A binder for this site on gonadal protein gdl from Entelegynae had to cover a mostly helical surface where greasy side chains lie among charged and polar ones. The chemical problem was to bury the former without leaving the latter short of water or a partner. Nothing here rests on a binding measurement: structures and outcomes alike were computed.

Target sequence: MSFDENDLMNREFLEERHNTLLNELKLLCNKLPETYQQKMTDSFLSELANSLLDKTVFDIVKNLKDIQVMTENNLLERRMKLIYSHDAIKEKMIERHKEALANEIRVNPRNAEVLRARQIAELEATDKHNENELNLLDMKIIMELDQTVSDQQITLEKVGVPGFSVTNKPADVKLQMHLLEFITILSIKDGIE

Starting binder sequence: MTRRERREELRFYRSLLRALKKYEEQNGGPSPAAAYYIEYLERLLERAERLFDDDDEDEDEDE

Co-folded model of the target and the binder:
């Protein structure tokens, strides 16, 4: 009797929590474009809410989010530093060109046109080199972000969270991005309670 | 964060978004990262534009 009553009360608690999570997921889903709402059926959101009854899922998503933010910050910082370095190189070159041309006009004005042409070519070569460096960095950045997304998919599929599997399909990946945001939002609300 | 730092951060986010879209065009479709981060950055920039619109009529730069 007491054993059965404890089991019943646990079920009622879990059912109430499931309904709360489901209602919150529906509210979040309603804020998205219609194409995502069609994929997030009531049946799907119910399965997702059920998986979130396991508090471990929230901890896993929190850890994945922390890793993602750290990775993003590192990559953006590296990209920003490269752009600033390129800007500094160009600014210094333009100032050197300005001074050199002024001297050439004063000392040997017949050569000024030739010097200006060389300065233009040097600036164009620098722009091309800087563009190539940024392109190479961007390829490396995209590869590192691909690994981050893949690791998230692997982890959440292994845990059994609905909507997560290893996939390269853009529509699937975009859906997964929104699902991660939902879980993160719900985690914050749950932590406040 | 200062207004200058926020504007520079948004400039770099827009630059990264352009790079991701360029990658997508050149490779005949997005990688998983491109699909994820194009969606993410567009949403982030949309939210930032609403806040930035409130600030657009603010003061000139300090220098």
């Amino acid at each position: 009797m007491s054993f059965d009553e404890n089991d019943l009360m646990n079920r009622e608690f879990l059912e109430e929590r499931h309904n709360t999570l489901l209602n919150e997921l529906k509210l979040l889903c309603n804020k998205l474009p219609e194409t995502y709402q069609q994929k997030m059926t009531d049946s799907f959101l119910s399965e997702l809410a059920n998986s979130l009854l396991d508090k471990t899922v929230f901890d896993i998503v929190k850890n994945l989010k922390d890793i993602q933010v750290m990775t993003e910050n590192n990559l953006l910082e590296r990209r920003m530093k490269l752009i600033y370095s390129h800007d500094a190189i160009k600014e210094k070159m333009i100032e050197r060109h300005k001074e050199a041309l002024a001297n050439e006009i004063r000392v040997n004005p017949r050569n000024a046109e030739v010097l200006r042409a060389r300065q233009i070519a040097e600036l164009e070569a620098t722009d091309k080199h800087n563009e190539n460096e940024l392109n190479l960095l961007d390829m490396k950045i995209i590869m590192e972000l691909d690994q981050t997304v893949s690791d998230q998919q692997i982890t959440l599929e292994k845990v059994g969270v609905p909507g997560f599997s290893v996939t390269n399909k853009p529509a699937d990946v975009k859906l997964q991005m929104h699902l991660l945001e939902f879980i993160t939002i719900l985690s914050i609300k749950d932590g406040i309670e | 964060m200062t207004r200058r730092e926020r504007r520079e951060e948004l400039r770099f986010y827009r630059s990264l978004l352009r790079a991701l879209k360029k990658y997508e065009e050149q490779n005949g479709g997005p990688s998983p990262a491109a699909a994820y981060y194009i969606e993410y950055l567009e949403r982030l920039l949309e939210r930032a534009e609403r806040l930035f619109d409130d600030d657009d009529e603010d003061e000139d730069e300090d220098e």

The 63-residue minibinder met the target with two helices and the loop between them. Each candidate was compared with the reference, the best design up to that point. Edited residues always belong to the binder.

## Candidate 1: Leu41Tyr

Leu41Tyr left predicted binding essentially unchanged. Leu41, in the second helix, had no lasting contact with the target, and tyrosine only grazed the target's Glu72. The position probably lay too far out for the ring to matter, and leucine stayed.

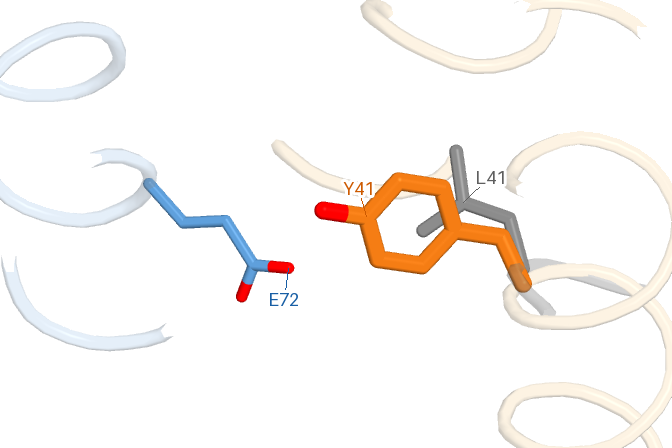
Leu41Tyr near the target's Glu72, with the old side chain gray, the new one orange and target residues blue. Here and below, any dashes link polar atoms that lie close in one sampled model; the text goes by what most predictions agree on, which may be fewer bonds.

## Candidate 2: Ser15Arg

Ser15Arg was predicted to impair binding. Ser15, in the first helix, had hydrogen-bonded to the target's Arg79. Arginine lay against that residue instead, bringing two positive charges together. The longer side chain, lost bond and likely repulsion seemed to outweigh new packing by the binder's Phe12, Leu16 and Pro32.

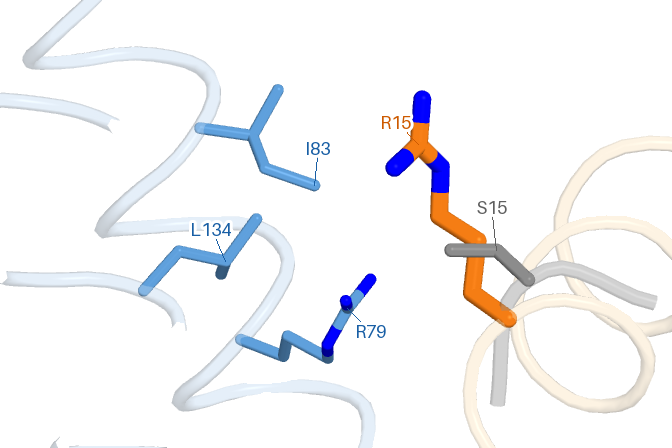
Ser15Arg with the target's Arg79, Ile83 and Leu134.

## Candidate 3: Phe12His

With Phe12His, predicted binding improved greatly, and this candidate became the reference. Phe12, in the first helix, had rested on the target's Met80, Ile83 and Tyr84. Histidine kept that packing and added a hydrogen bond to Tyr84. Its smaller ring may have fitted the patch more comfortably, and this comparison could not separate fit from hydrogen bonding.

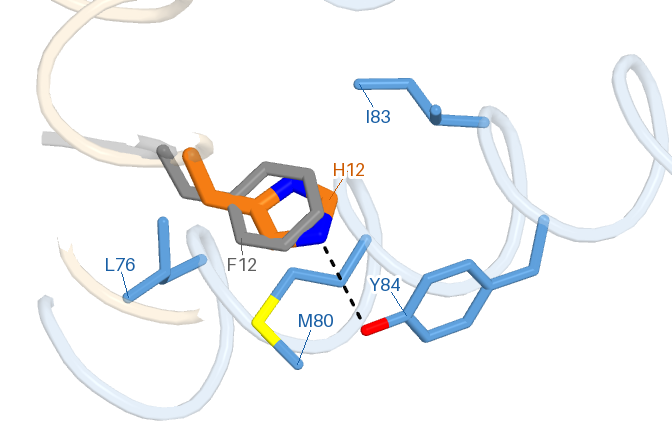
Phe12His with the target's Leu76, Met80, Ile83 and Tyr84.

## Candidate 4: Ala19Glu

Ala19Glu was predicted to impair binding severely. Ala19, in the first helix, had sat against the target's Asp138, and the glutamate variant could not be placed on the target with confidence. A larger, negative side chain beside an aspartate would plausibly bring both crowding and repulsion.

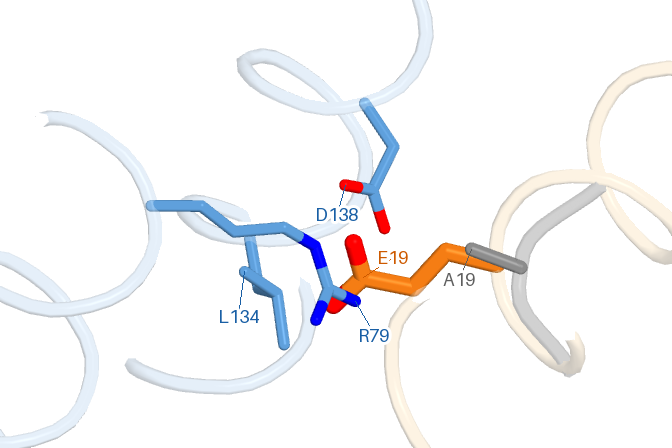
Ala19Glu laid onto the earlier design's pose, with the target's Arg79, Leu134 and Asp138.

## Candidate 5: Glu39Phe

For Glu39Phe, the prediction was much weaker binding. Glu39, in the second helix, had hydrogen-bonded to the target's Tyr36 and His178. Phenylalanine leaned on the target's Lys174 and Met177 instead, and the salt bridge from binder Lys22 to target Glu131 also disappeared. A bulky, uncharged ring seemed a poor match for this polar corner.

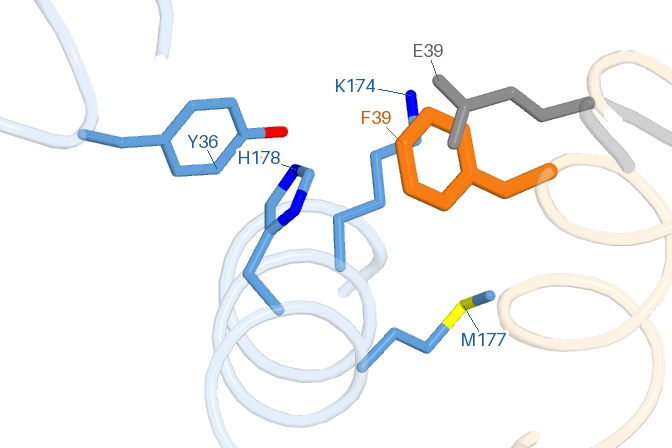
Glu39Phe with the target's Tyr36, Lys174, Met177 and His178.

## Candidate 6: Tyr37Ser

Tyr37Ser sharply impaired predicted binding. Tyr37, in the second helix, had packed against the target's Glu72 and Leu145 while hydrogen-bonding to Glu72. No reliable binding arrangement emerged with serine, which retains a hydroxyl but presumably lacked the reach and surface for either job.

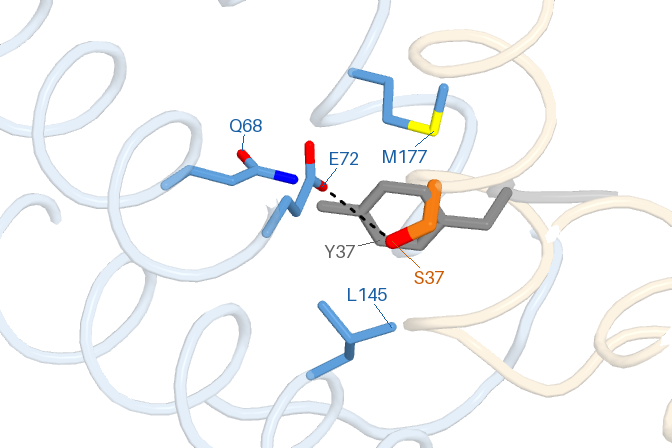
Tyr37Ser with the target's Gln68, Glu72, Leu145 and Met177.

## Candidate 7: Glu8Ala

Glu8Ala made no appreciable difference to predicted binding. Glu8, early in the first helix, had lain against the target's Tyr84 and hydrogen-bonded to it, whereas alanine hardly reached it. That bond was apparently dispensable, perhaps because water could replace it. The reference kept glutamate.

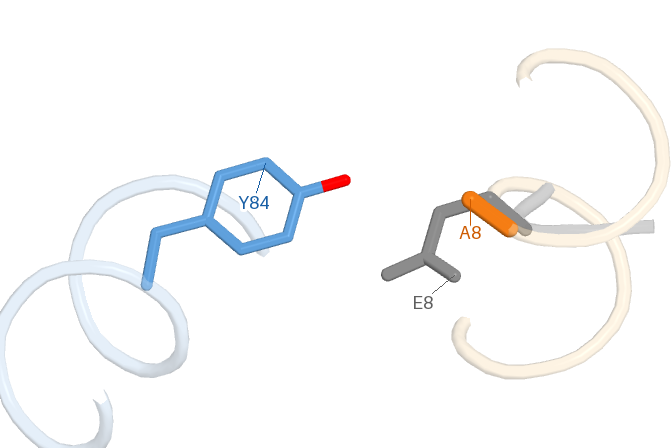
Glu8Ala with the target's Tyr84.

## Candidate 8: Leu16Phe

Leu16Phe was predicted to improve binding, and it joined His12 in the new reference. Leu16, in the first helix, had only brushed the target's Arg79. Phenylalanine packed against Arg79, Ile141 and Leu145. The larger ring probably filled space that leucine had left open, meeting aliphatic side chains while offering a flat face to the arginine.

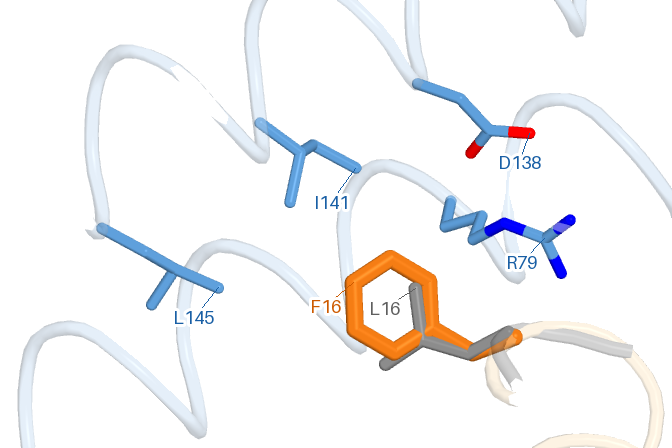
Leu16Phe with the target's Arg79, Asp138, Ile141 and Leu145.

## Candidate 9: Ser15Lys

Ser15Lys brought a steep fall in predicted binding. Serine had hydrogen-bonded to the target's Arg79, but with lysine the modelled complex was too uncertain to read. As with arginine, a long, positive side chain seemed ill suited to this spot.

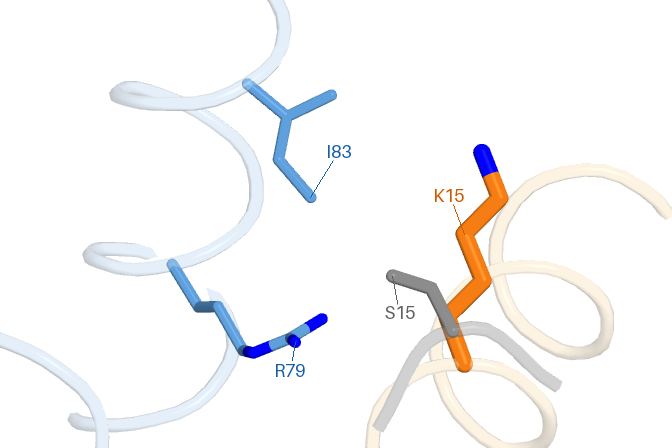
Ser15Lys with the target's Arg79 and Ile83.

## Candidate 10: Tyr37Trp

Tyr37Trp impaired binding in the prediction. Tryptophan preserved tyrosine's hydrogen bond to the target's Glu72 and its packing on Glu72 and Leu145, and also reached Leu76. Elsewhere, binder Arg11 gained a salt bridge to target Asp87 and binder Pro32 changed partners, while binder Ala33 and Tyr36 lost their packing on target Val149 and Lys174, respectively. The larger ring may have nudged its neighbours out of place.

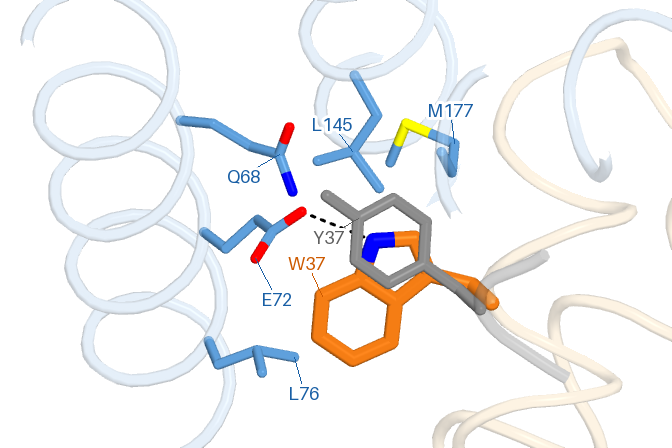
Tyr37Trp with the target's Gln68, Glu72, Leu76, Leu145 and Met177.

## Candidate 11: Glu39Asp

After Glu39Asp, predicted binding was about the same, and glutamate was retained. It had hydrogen-bonded to the target's Tyr36 and His178 and formed a salt bridge with Lys174, while the shorter aspartate only skimmed Lys174 and His178. Taken with the phenylalanine result, this suggested that negative charge or modest bulk mattered more than those particular bonds.

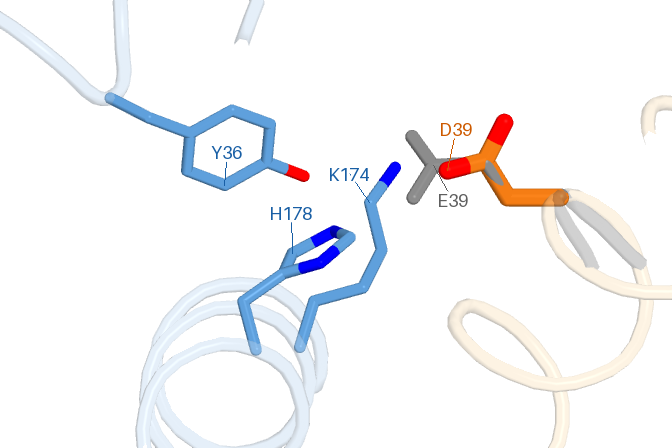
Glu39Asp with the target's Tyr36, Lys174 and His178.

## Candidate 12: Tyr36Gln

Tyr36Gln was predicted to impair binding badly. The binder's Tyr36, in the second helix, had packed on the target's Lys174 and Met177, and glutamine held only Met177. Binder Tyr37 gained a hydrogen bond to target Gln68, but binder Tyr23, Ala33 and Glu39 each lost contacts. The broad ring probably helped seat the binder in a way that a flexible amide could not.

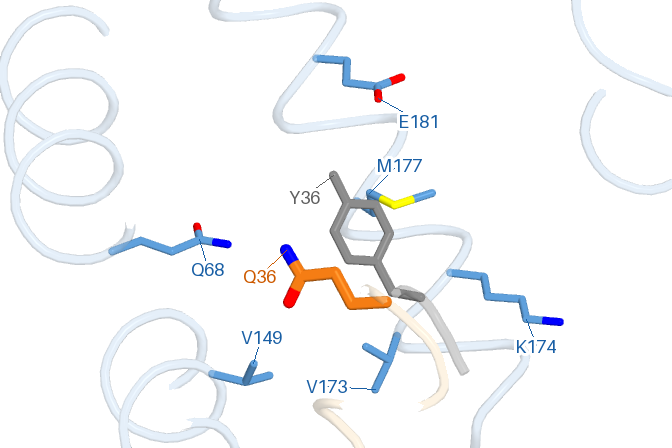
Binder Tyr36Gln with the target's Gln68, Val149, Val173, Lys174, Met177 and Glu181.

## Candidate 13: His12Leu

His12Leu had little effect on predicted binding, so histidine stayed. Leucine still packed on the target's Met80 and Ile83 but gave up both packing and hydrogen bonding with Tyr84, and binder Tyr13 came away from target Leu76. The hydrogen bond was therefore unlikely to explain histidine's earlier gain by itself. Being smaller than phenylalanine, as both residues are, may have counted for more.

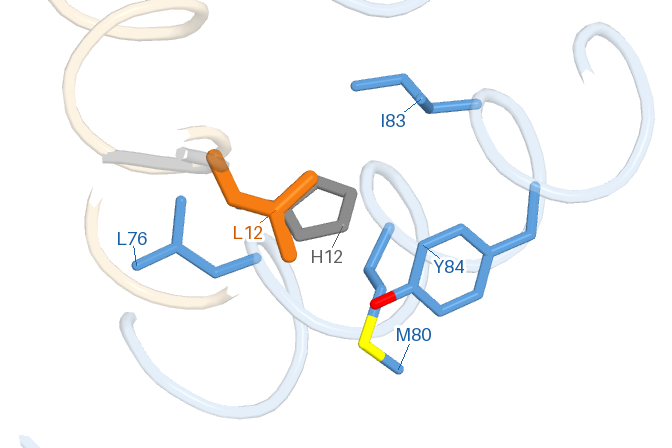
His12Leu with the target's Leu76, Met80, Ile83 and Tyr84.

## Candidate 14: Phe16His

With Phe16His, binding was predicted to be far weaker. Histidine remained against the target's Arg79 but lost phenylalanine's packing on Ile141 and Leu145. The binder's Glu8, Ala19 and Lys22 also lost contacts, while its Pro32, Tyr36 and Tyr40 gained some. A smaller, polar ring probably covered the greasy patch too poorly to hold the first helix in place.

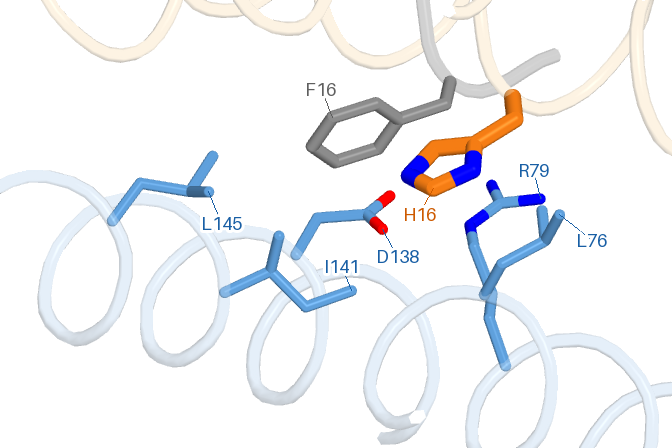
Phe16His with the target's Leu76, Arg79, Asp138, Ile141 and Leu145.

## Candidate 15: Lys22Glu

Lys22Glu impaired predicted binding. Lys22, late in the first helix, had made a salt bridge to the target's Glu131 and a hydrogen bond to Asn135. Glutamate found no stable partner. Reversing the charge likely turned attraction to this acidic region into repulsion.

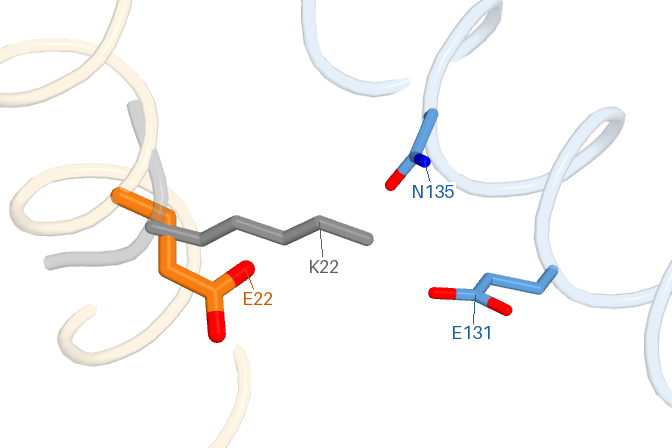
Lys22Glu with the target's Glu131 and Asn135.

## Candidate 16: Ser15Gln

Ser15Gln was predicted to impair binding heavily. Glutamine lost serine's hydrogen bond to the target's Arg79 and made only glancing contact with Arg79 and Ile83. Binder His12 also parted from target Ile83, and binder Ala19 from target Asp138. Since glutamine is neutral, charge alone could not explain the losses at this position, and side-chain length seemed the likelier common cause.

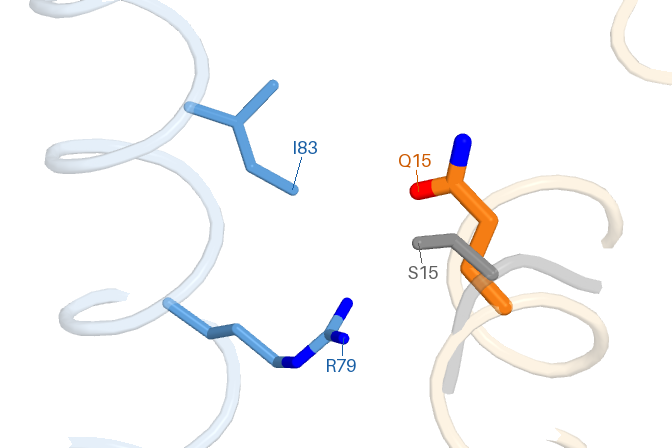
Ser15Gln with the target's Arg79 and Ile83.

## Candidate 17: Phe16Glu

Phe16Glu caused a large drop in predicted binding. Phenylalanine had packed on the target's Arg79, Ile141 and Leu145, whereas the glutamate variant yielded no dependable model of the complex. Any attraction to Arg79 apparently failed to repay the loss of hydrophobic packing.

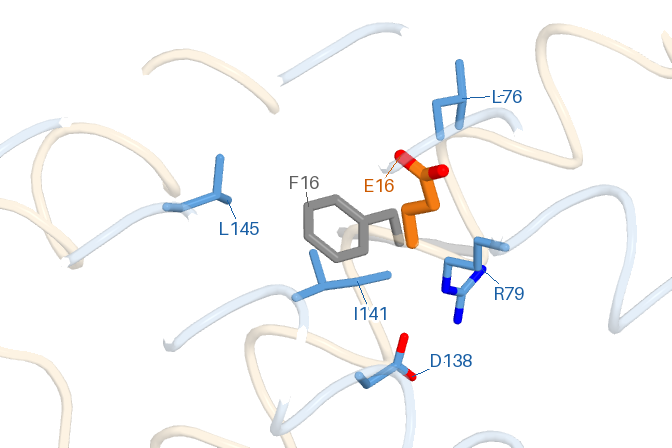
Phe16Glu laid onto the earlier design's pose, with the target's Leu76, Arg79, Asp138, Ile141 and Leu145.

## The resulting design

The best design overall was candidate 8, carrying Phe12His/Leu16Phe. It was predicted to bind far better than the starting binder, with a confidently modelled interface.

Final binder sequence: MTRRERREELRHYRSFLRALKKYEEQNGGPSPAAAYYIEYLERLLERAERLFDDDDEDEDEDE

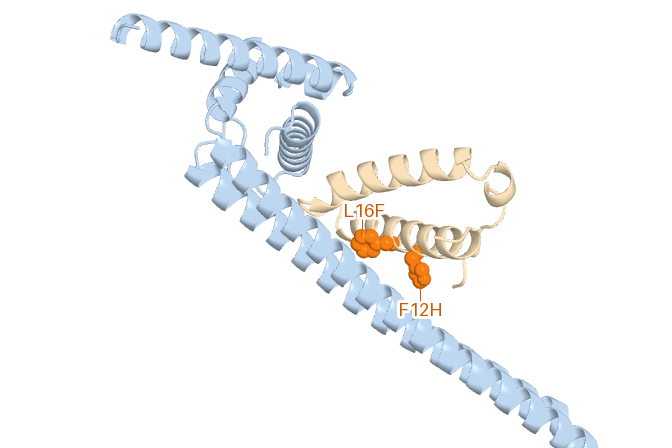
The whole final complex, with the target pale blue, the binder pale orange and the side chains changed by Phe12His/Leu16Phe as orange spheres.

## What the target wanted

The predictions favored large rings at three binder positions: phenylalanine at 16 against the target's Arg79, Ile141 and Leu145, tyrosine at 36 against Lys174 and Met177, and tyrosine at 37 against Glu72 and Leu145. Smaller polar replacements were very costly at all three, and tryptophan appeared too large at 37. Binder position 12, on the target's Met80 and Ile83, did best with a medium-sized residue, histidine or leucine.

Small residues were favored at binder positions 15 and 19, with serine beside the target's Arg79 and alanine beside Asp138. Long side chains at 15 and glutamate at 19 were the things to avoid. The predictions also preferred lysine to glutamate at binder position 22, facing the target's Glu131, and either acidic residue to phenylalanine at 39, near Lys174 and His178.

Binder positions 8 and 41 tolerated the edits tried. The binder's Tyr13, Leu20, Tyr23, Ala35 and the stretch from Pro30 to Ala33 also touched the target but were never edited, so their preferences remained unknown.